# Fitting a helical minibinder to a thioredoxin-like fold

The surface this binder covered was a short helix and the loops around it. Valine, leucine, isoleucine and threonine side chains lined the helix, with a methionine on one flank and glutamates on the other. The target was a thioredoxin-like fold domain-containing protein from Candidatus Hakubella thermalkaliphila, and the 92-residue minibinder met it with helices 1, 3 and 5.

Target sequence: MVVKVFWQERCPNCPQAKALGERLEEEGLQVEYWDVRMVSGLTEAILHDVMSTPSVVLVDENEQELAAWRSTTPSYHEVRKLLVD

Starting binder: DEASDAIEFLIERFGDFIEEVSPEFHKYFRRLRKRFREVREEIRKGKKITEEERKEVRSLFRSMLDLLGDDYPELEELVKNLERRFEERFAQ

Predicted starting complex, target first:
């Protein structure tokens, strides 16, 4: 499973999403950070229908979307509930 | 600004690029995004992407690249990246 955090500079709510990502990494989860102002990050955002930052997308090992929080940051507990394997 | 920091930023950044190319490019880009959403929903329901859906998406990429020519290298890179990622995720 991978948690994808979509962010950009000058985004008032993005620090909260990045802090979530850091907490999840501390718990041993794989987290990716995608700057949507870069072509690579924008590519990833469009593939997941992310039109805004912050957004958080949880994918499985086949890159299939398990959950998405668009234009918002989920709580740590919301993400952990979906990681029950 | 808070209400627009997400959606309006993305539209502002890409609306300018897309409008500069042509209204046809904008139309194809909107159709591509809609088709990505539909394909993703079908796969979530356990369905496989159909050959017709695959051909339609590939046709959209070709149409968008044809409209860009040599004049928009950053946007061309974006479209090619999207095509590559689509083929990796949905066409294999």
């Amino acid at each position: 499973m991978v948690v994808k955090v979509f962010w950009q500079e000058r985004c008032p709510n993005c620090p909260q999403a990045k802090a979530l990502g850091e907490r999840l990494e501390e718990e041993g989860l794989q987290v990716e950070y995608w700057d949507v102002r870069m072509v690579s990050g924008l590519t990833e955002a469009i593939l997941h229908d992310v039109m805004s930052t912050p957004s958080v997308v949880l994918v499985d090992e086949n890159e299939q979307e398990l959950a998405a929080w668009r234009s918002t940051t989920p709580s740590y507990h919301e993400v952990r509930k979906l990681l029950v394997d | 600004d808070e209400a627009s920091d997400a959606i309006e930023f993305l539209i502002e950044r890409f609306g300018d690029f897309i409008e500069e190319v042509s209204p046809e490019f904008h139309k194809y880009f909107r159709r591509l995004r809609k088709r990505f959403r539909e394909v993703r929903e079908e796969i979530r329901k356990g369905k496989k992407i159909t050959e017709e859906e695959r051909k339609e998406v590939r046709s959209l990429f070709r149409s968008m690249l044809d409209l860009l020519g040599d004049d928009y290298p950053e946007l061309e890179e974006l479209v090619k990246n999207l095509e590559r990622r689509f083929e990796e995720r949905f066409a294999q």

Every structure and binding effect here was a computational prediction, not a measurement. Each variant was built from and compared with the reference, the best design up to that point.

## 1. L10->F and R13->Y

On binder helix 1, L10 grazed target L42, while R13 lay against target R37 and hydrogen-bonded to its backbone. Following these swaps, the target was predicted to be bound about as well as by the reference.

F10 settled against target L42 and M51, Y13 found no lasting contact, and binder R44 gained a salt bridge to target E65. Gains and losses may have cancelled, and neither swap was kept.

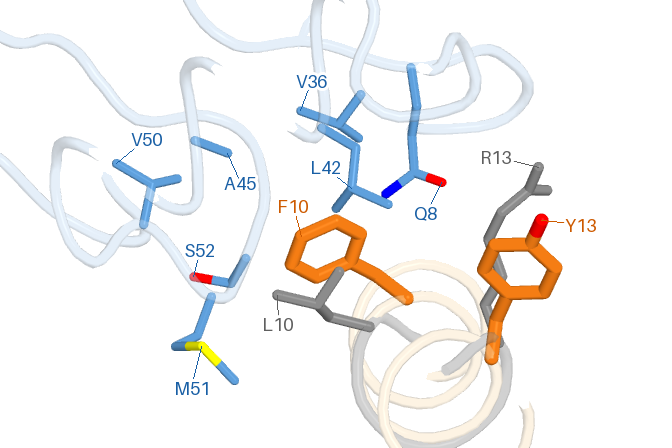
L10->F and R13->Y near target V36, L42 and M51, with old side chains in gray, new ones in orange and target residues in blue. Only one of the repeated predictions is pictured each time, with dashes for its possible hydrogen bonds; a bond that most other predictions lack is treated as absent in the text.

## 2. L10->I

The binder's L10, lightly touching target L42, became its branched isomer. Binding was expected to be neither stronger nor weaker.

I10 met target V36, M51 and S52 instead. The position seemed to tolerate different hydrophobic shapes, and leucine stayed.

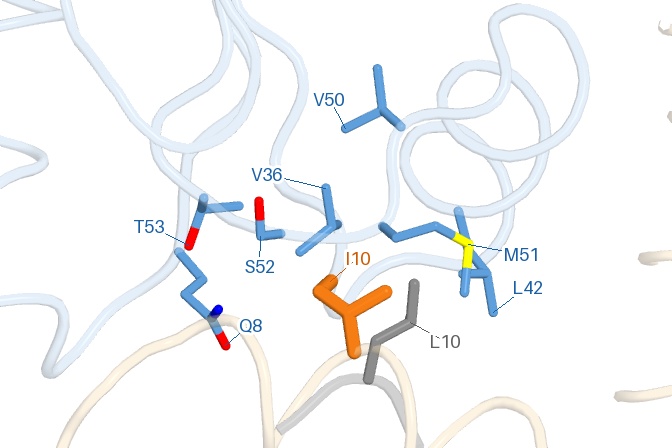
L10->I with target V36, L42, M51 and S52.

## 3. R33->L

R33, on binder helix 3, brushed target I46 and M51. With leucine there, the modelled binder bound the target more readily.

L33 only skimmed I46, and binder R85 and R89 lost contact with target E63, so the contacts did not explain the gain. Removing a charge beside hydrophobic side chains may have helped. This variant became the reference.

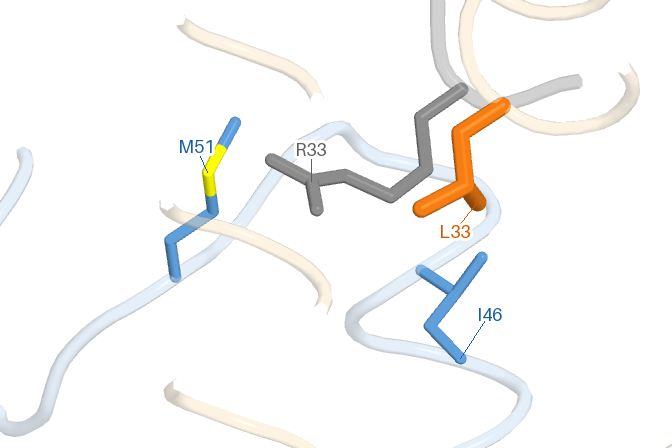
R33->L beside target I46 and M51.

## 4. A6->L and F9->W

On binder helix 1, A6 just reached target M51, and F9 rested on target V36, L42 and M51. The predicted effect of enlarging both was weaker binding.

L6 contacted target V50 and M51, with a backbone hydrogen bond to M51. W9 kept V36 and L42 but traded M51 for target R37. The added bulk may have fitted poorly, though neither swap could be blamed individually. Both were dropped.

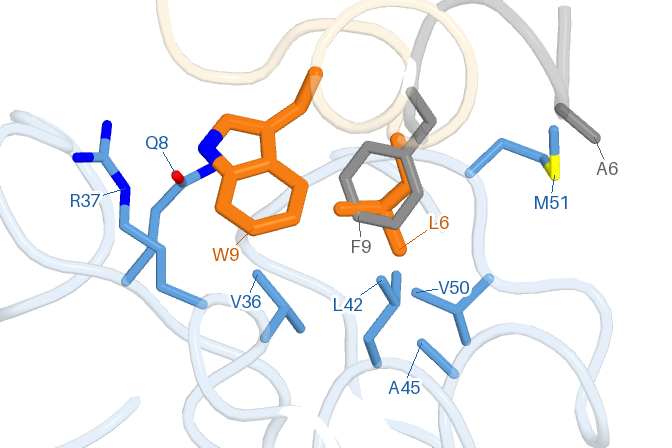
A6->L and F9->W with target V36, R37, L42, V50 and M51.

## 5. A6->G and L82->V

Binder A6 sat at the edge of target M51, while L82, on helix 5, nestled against target T43, I46 and L47. Built with both residues trimmed, this variant was predicted to be by far the weaker binder.

It could not be placed reliably on the target. Glycine and valine both favor helices less than the residues they replaced, which may have contributed. The pair was discarded.

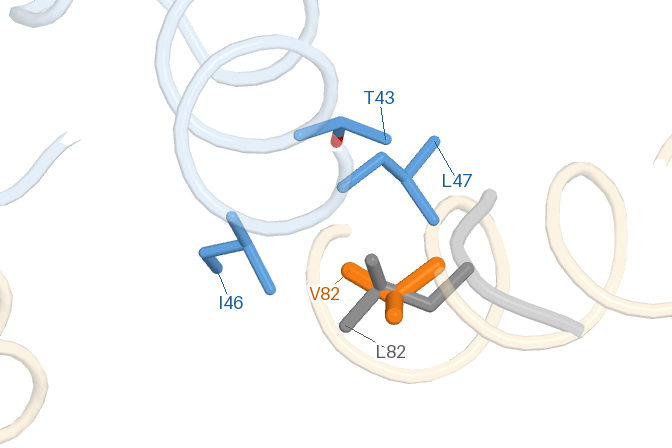
L82->V with target T43, I46 and L47.

## 6. L82->V

Here only binder L82 changed, at its seat on target T43, I46 and L47. Following the swap, the target was expected to be bound worse than by the reference.

V82 held T43 and I46 but fell short of L47. Binder R85 and R89 picked up target T43 and E63, respectively, apparently without making up for that. Leucine stayed. The milder loss than in variant 5 suggested that A6->G had added to the damage there.

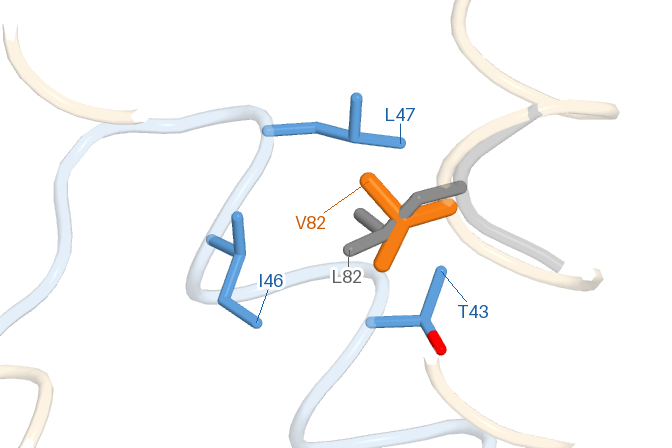
L82->V on its own, facing target T43, I46 and L47.

## 7. L82->P

Proline replaced the same binder leucine against target T43, I46 and L47. The prediction gave reason to expect much weaker binding.

No dependable bound structure emerged. Proline lacks the backbone NH that a helix needs for hydrogen bonding, so it probably distorted helix 5. The reference stood.

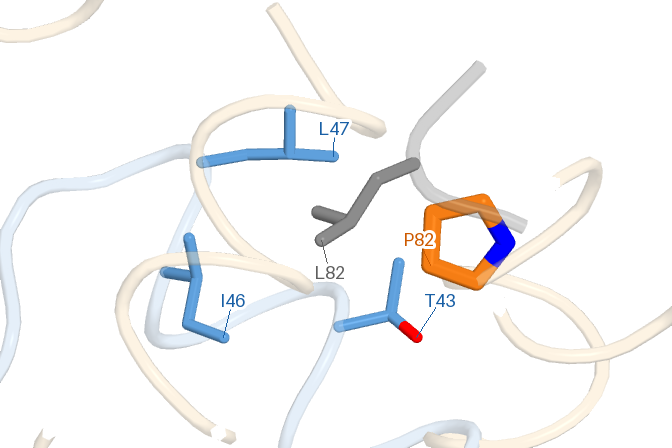
L82->P, overlaid on the earlier design's pose, with target T43, I46 and L47.

## 8. R40->E

In the reference, R40 on binder helix 3 leaned on target H48. With its charge reversed, the binder was predicted to bind far less readily.

Its placement became uncertain. Target D49 and E65 lay nearby, and arginine had paired with E65 in the starting design, so glutamate was probably repelled. The swap was dropped.

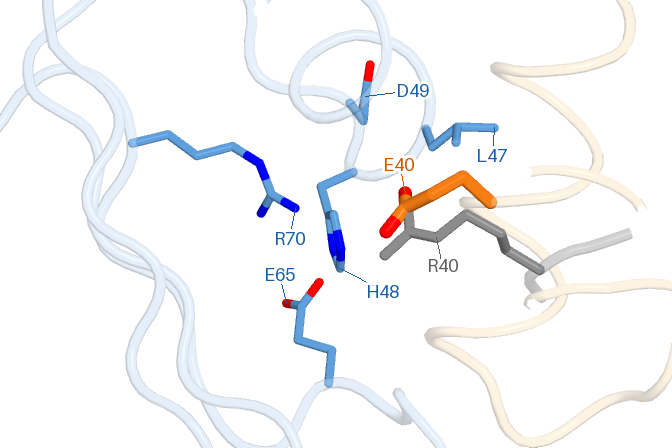
R40->E near target H48, D49, E65 and R70.

## 9. R40->K and N81->L

Binder R40 touched target H48, and N81, on helix 5, touched target T43. The computed effect of swapping both was much weaker binding.

The complex could not be modelled with confidence. Lysine kept the charge but lacked arginine's flat, hydrogen-bonding tip, while leucine removed a polar neighbor of T43. Either could have mattered, and neither was kept.

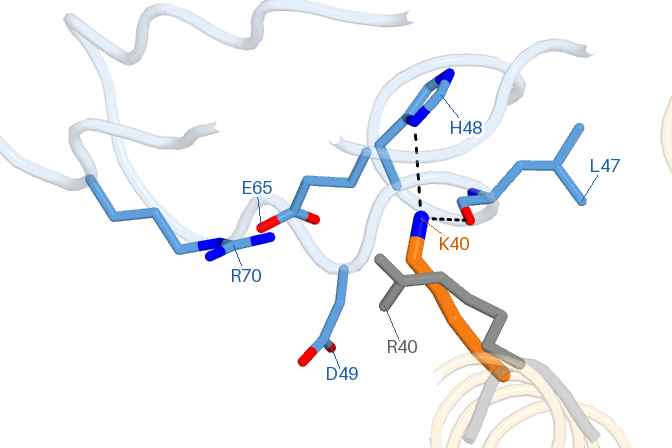
R40->K near target L47, H48, D49 and E65.

## 10. R40->K and L82->V

These swaps altered binder R40, beside target H48, and L82, against target T43, I46 and L47. The resulting variant was predicted to be the weaker binder and was set aside.

K40 hydrogen-bonded to the backbone of target L47, while V82 again lost L47. Binder D5 reached target M51. Binder R89 exchanged its backbone hydrogen bond to target E63 for a salt bridge and approached the like-charged target K4.

The loss resembled that of L82->V alone. Lysine might therefore have been tolerable, casting suspicion on N81->L in variant 9.

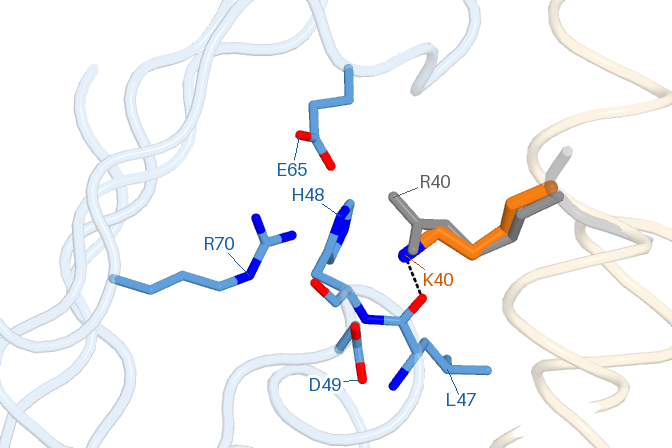
R40->K with target L47, H48, E65 and R70.

## 11. R40->P and L82->S

Binder R40, next to target H48, became proline, and L82, on target T43, I46 and L47, became serine. Following these swaps, the target was predicted to be bound far worse.

No convincing binding arrangement was found. Proline may have bent helix 3, and small, polar serine could hardly cover leucine's patch. Both were discarded.

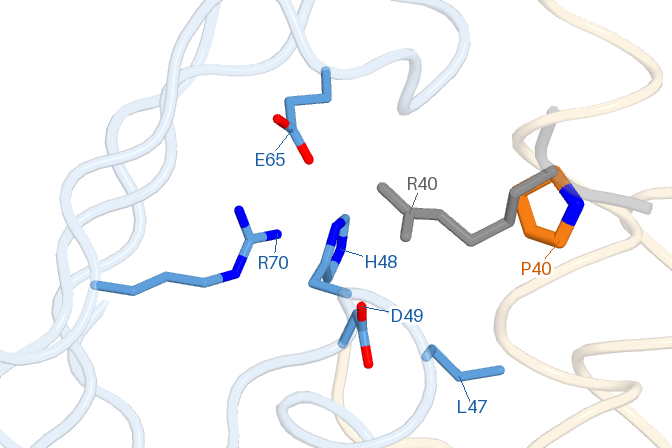
R40->P, overlaid on the earlier design's pose, near target L47, H48 and E65.

## 12. E2->P and R13->L

Binder E2 had no regular partner on the target. R13 lay along target R37 and L42 and hydrogen-bonded to the R37 backbone. This pair of swaps was expected to make binding stronger.

L13 gave up the hydrogen bond but fitted against target V36, R37 and L42, and P2 grazed target M51. Binder F9 added target S52, and binder R89 rested against target E63. Leucine plausibly suited this largely nonpolar patch, and proline is well tolerated at a helix's start, but the credit could not be divided. Both entered the reference.

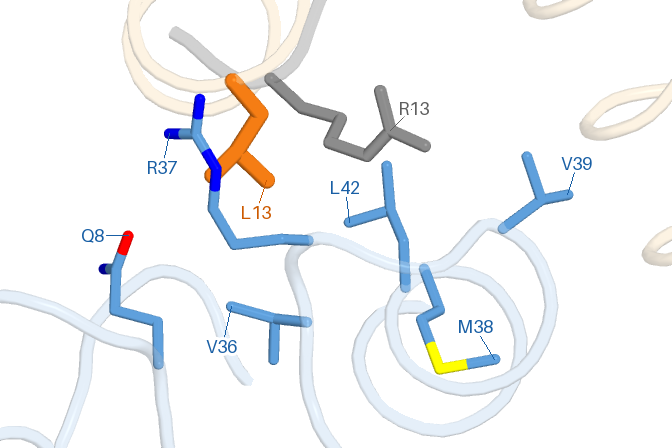
R13->L with target V36, R37 and L42.

## 13. A6->G and D70->P

Binder A6 now sat against target M51, while D70, in a loop, made no persistent target contact. Carrying both swaps, the binder was predicted to bind more readily, and it became the reference.

G6 only brushed M51, P70 stayed off the target, and binder R89 stopped resting against target E63. The contacts offered no explanation, though proline may have stiffened the loop. Given variant 5, glycine's effect seemed to depend on the surrounding sequence.

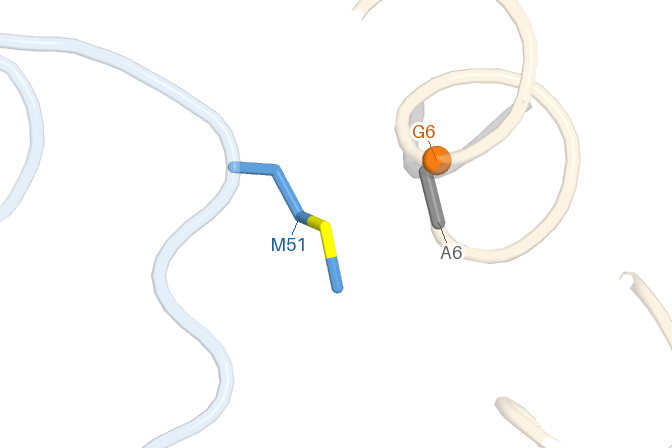
A6->G beside target M51.

## 14. S63->Q and L82->V

S63, on binder helix 4, had no stable target contact, while L82 still met target T43, I46 and L47. The predicted effect of these swaps was little change in binding, so the reference stayed.

Q63 remained off the interface, and V82 once more missed L47. Binder F29, N81 and R85 gained target I46, V39 and T43, respectively. Those contacts, the glutamine or the updated reference may have offset valine's earlier cost.

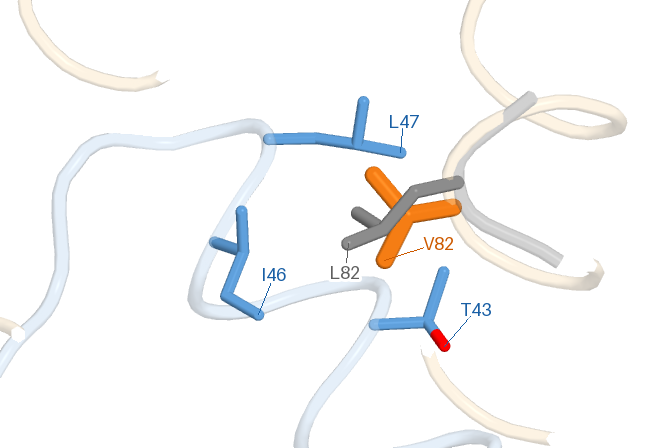
L82->V against target T43, I46 and L47.

## 15. L78->Y and F90->V

On binder helix 5, L78 was tucked among target V39, L42, T43 and I46, and F90 skimmed target L47. This variant was computed to be much the weaker binder.

Its position on the target was unresolved. Tyrosine was probably too large and polar for leucine's snug site, although F90->V could also have contributed. Neither was retained.

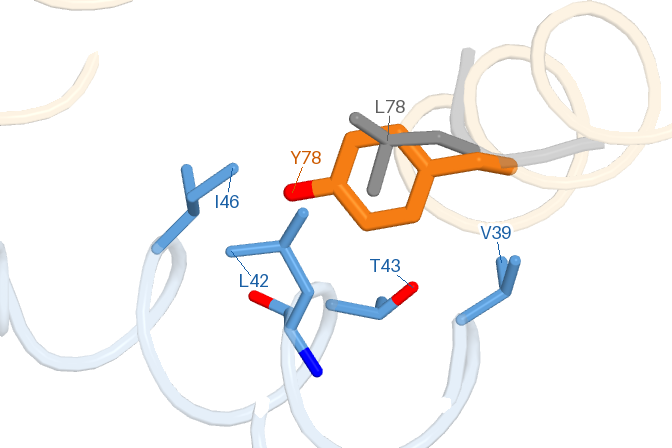
L78->Y, overlaid on the earlier design's pose, among target V39, L42, T43 and I46.

## 16. R40->F

In this reference, binder R40 touched target H48, hydrogen-bonded to the target L47 backbone and formed a salt bridge with target E65, despite the like-charged target R70 nearby. Following the swap, the target was expected to be bound far worse.

F40 lay against target I46, L47 and D49 without those polar bonds. Binder L10 and L33 gained hydrophobic contacts, but binder F9 lost target V36 and L42, and binder E12 lost its hydrogen bond to target Q8. Nonpolar contact seemed a poor substitute for arginine's bonds, and R40 stayed.

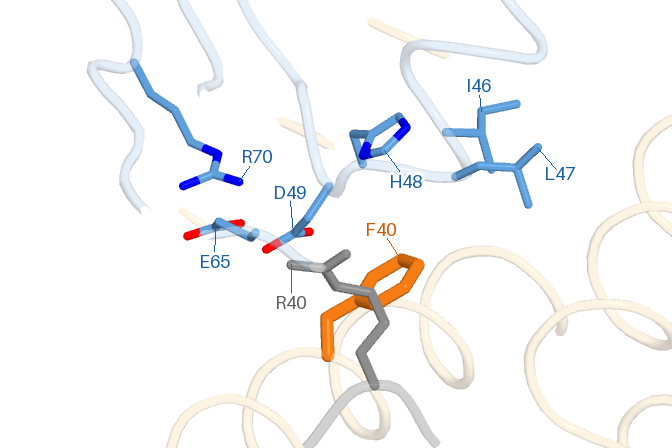
R40->F with target I46, L47, D49 and E65.

## 17. D5->A and D16->E

Binder D5 lightly touched target M51, and D16, on helix 2, had no consistent target contact. Much weaker binding was expected after these swaps.

A5 still grazed M51 and E16 stayed clear, so the swapped sites did not explain the loss. Farther away, binder L82 lost target L47, binder R89 lost its hydrogen bond to the target E63 backbone, and binder R40 was no longer near target R70. That hinted at a shifted fit. Both swaps were dropped.

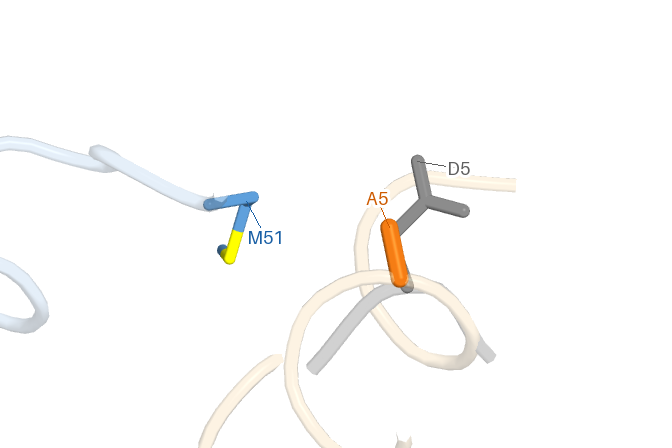
D5->A beside target M51.

## What this target wants

Variant 13 was the best design, carrying E2->P, A6->G, R13->L, R33->L and D70->P. It had a confidently modelled interface and was predicted to bind far better than the start.

Final binder: DPASDGIEFLIELFGDFIEEVSPEFHKYFRRLLKRFREVREEIRKGKKITEEERKEVRSLFRSMLDLLGPDYPELEELVKNLERRFEERFAQ

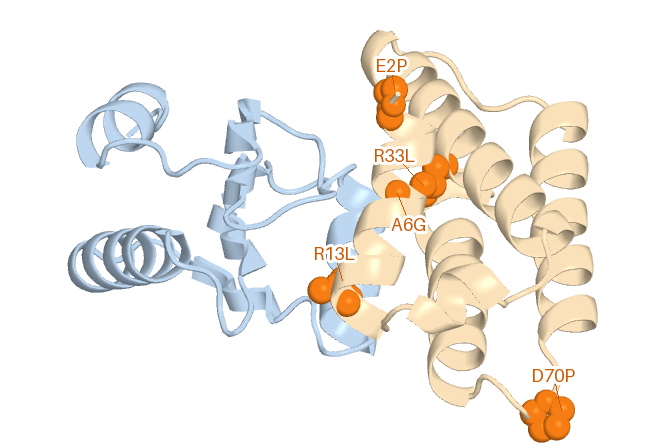
The final complex, with the target in pale blue, the binder in pale orange and side chains changed from the start as orange spheres.

The predictions favored a hydrophobic center. Binder L78 and L82 covered target V39, L42, T43, I46 and L47, with leucine the safest choice at both positions. Binder F9, L13 and F14 gathered around target L42, while binder L33 met target M51 and binder F36 met target I46.

At the rim, they favored polar side chains, especially binder R40 bonding to target E65 and the L47 backbone. Binder R37 and R85 formed salt bridges with target D49 and E44, respectively. Binder E12 hydrogen-bonded to target Q8, and binder R89 to the target E63 backbone.

They argued against an acidic or aromatic residue at binder position 40 and against proline within the contacting stretch of a helix. With less certainty, since the swaps came in pairs, they also disfavored extra bulk at binder positions 6, 9 and 78, a leucine at 81, and changing D5 and D16 together.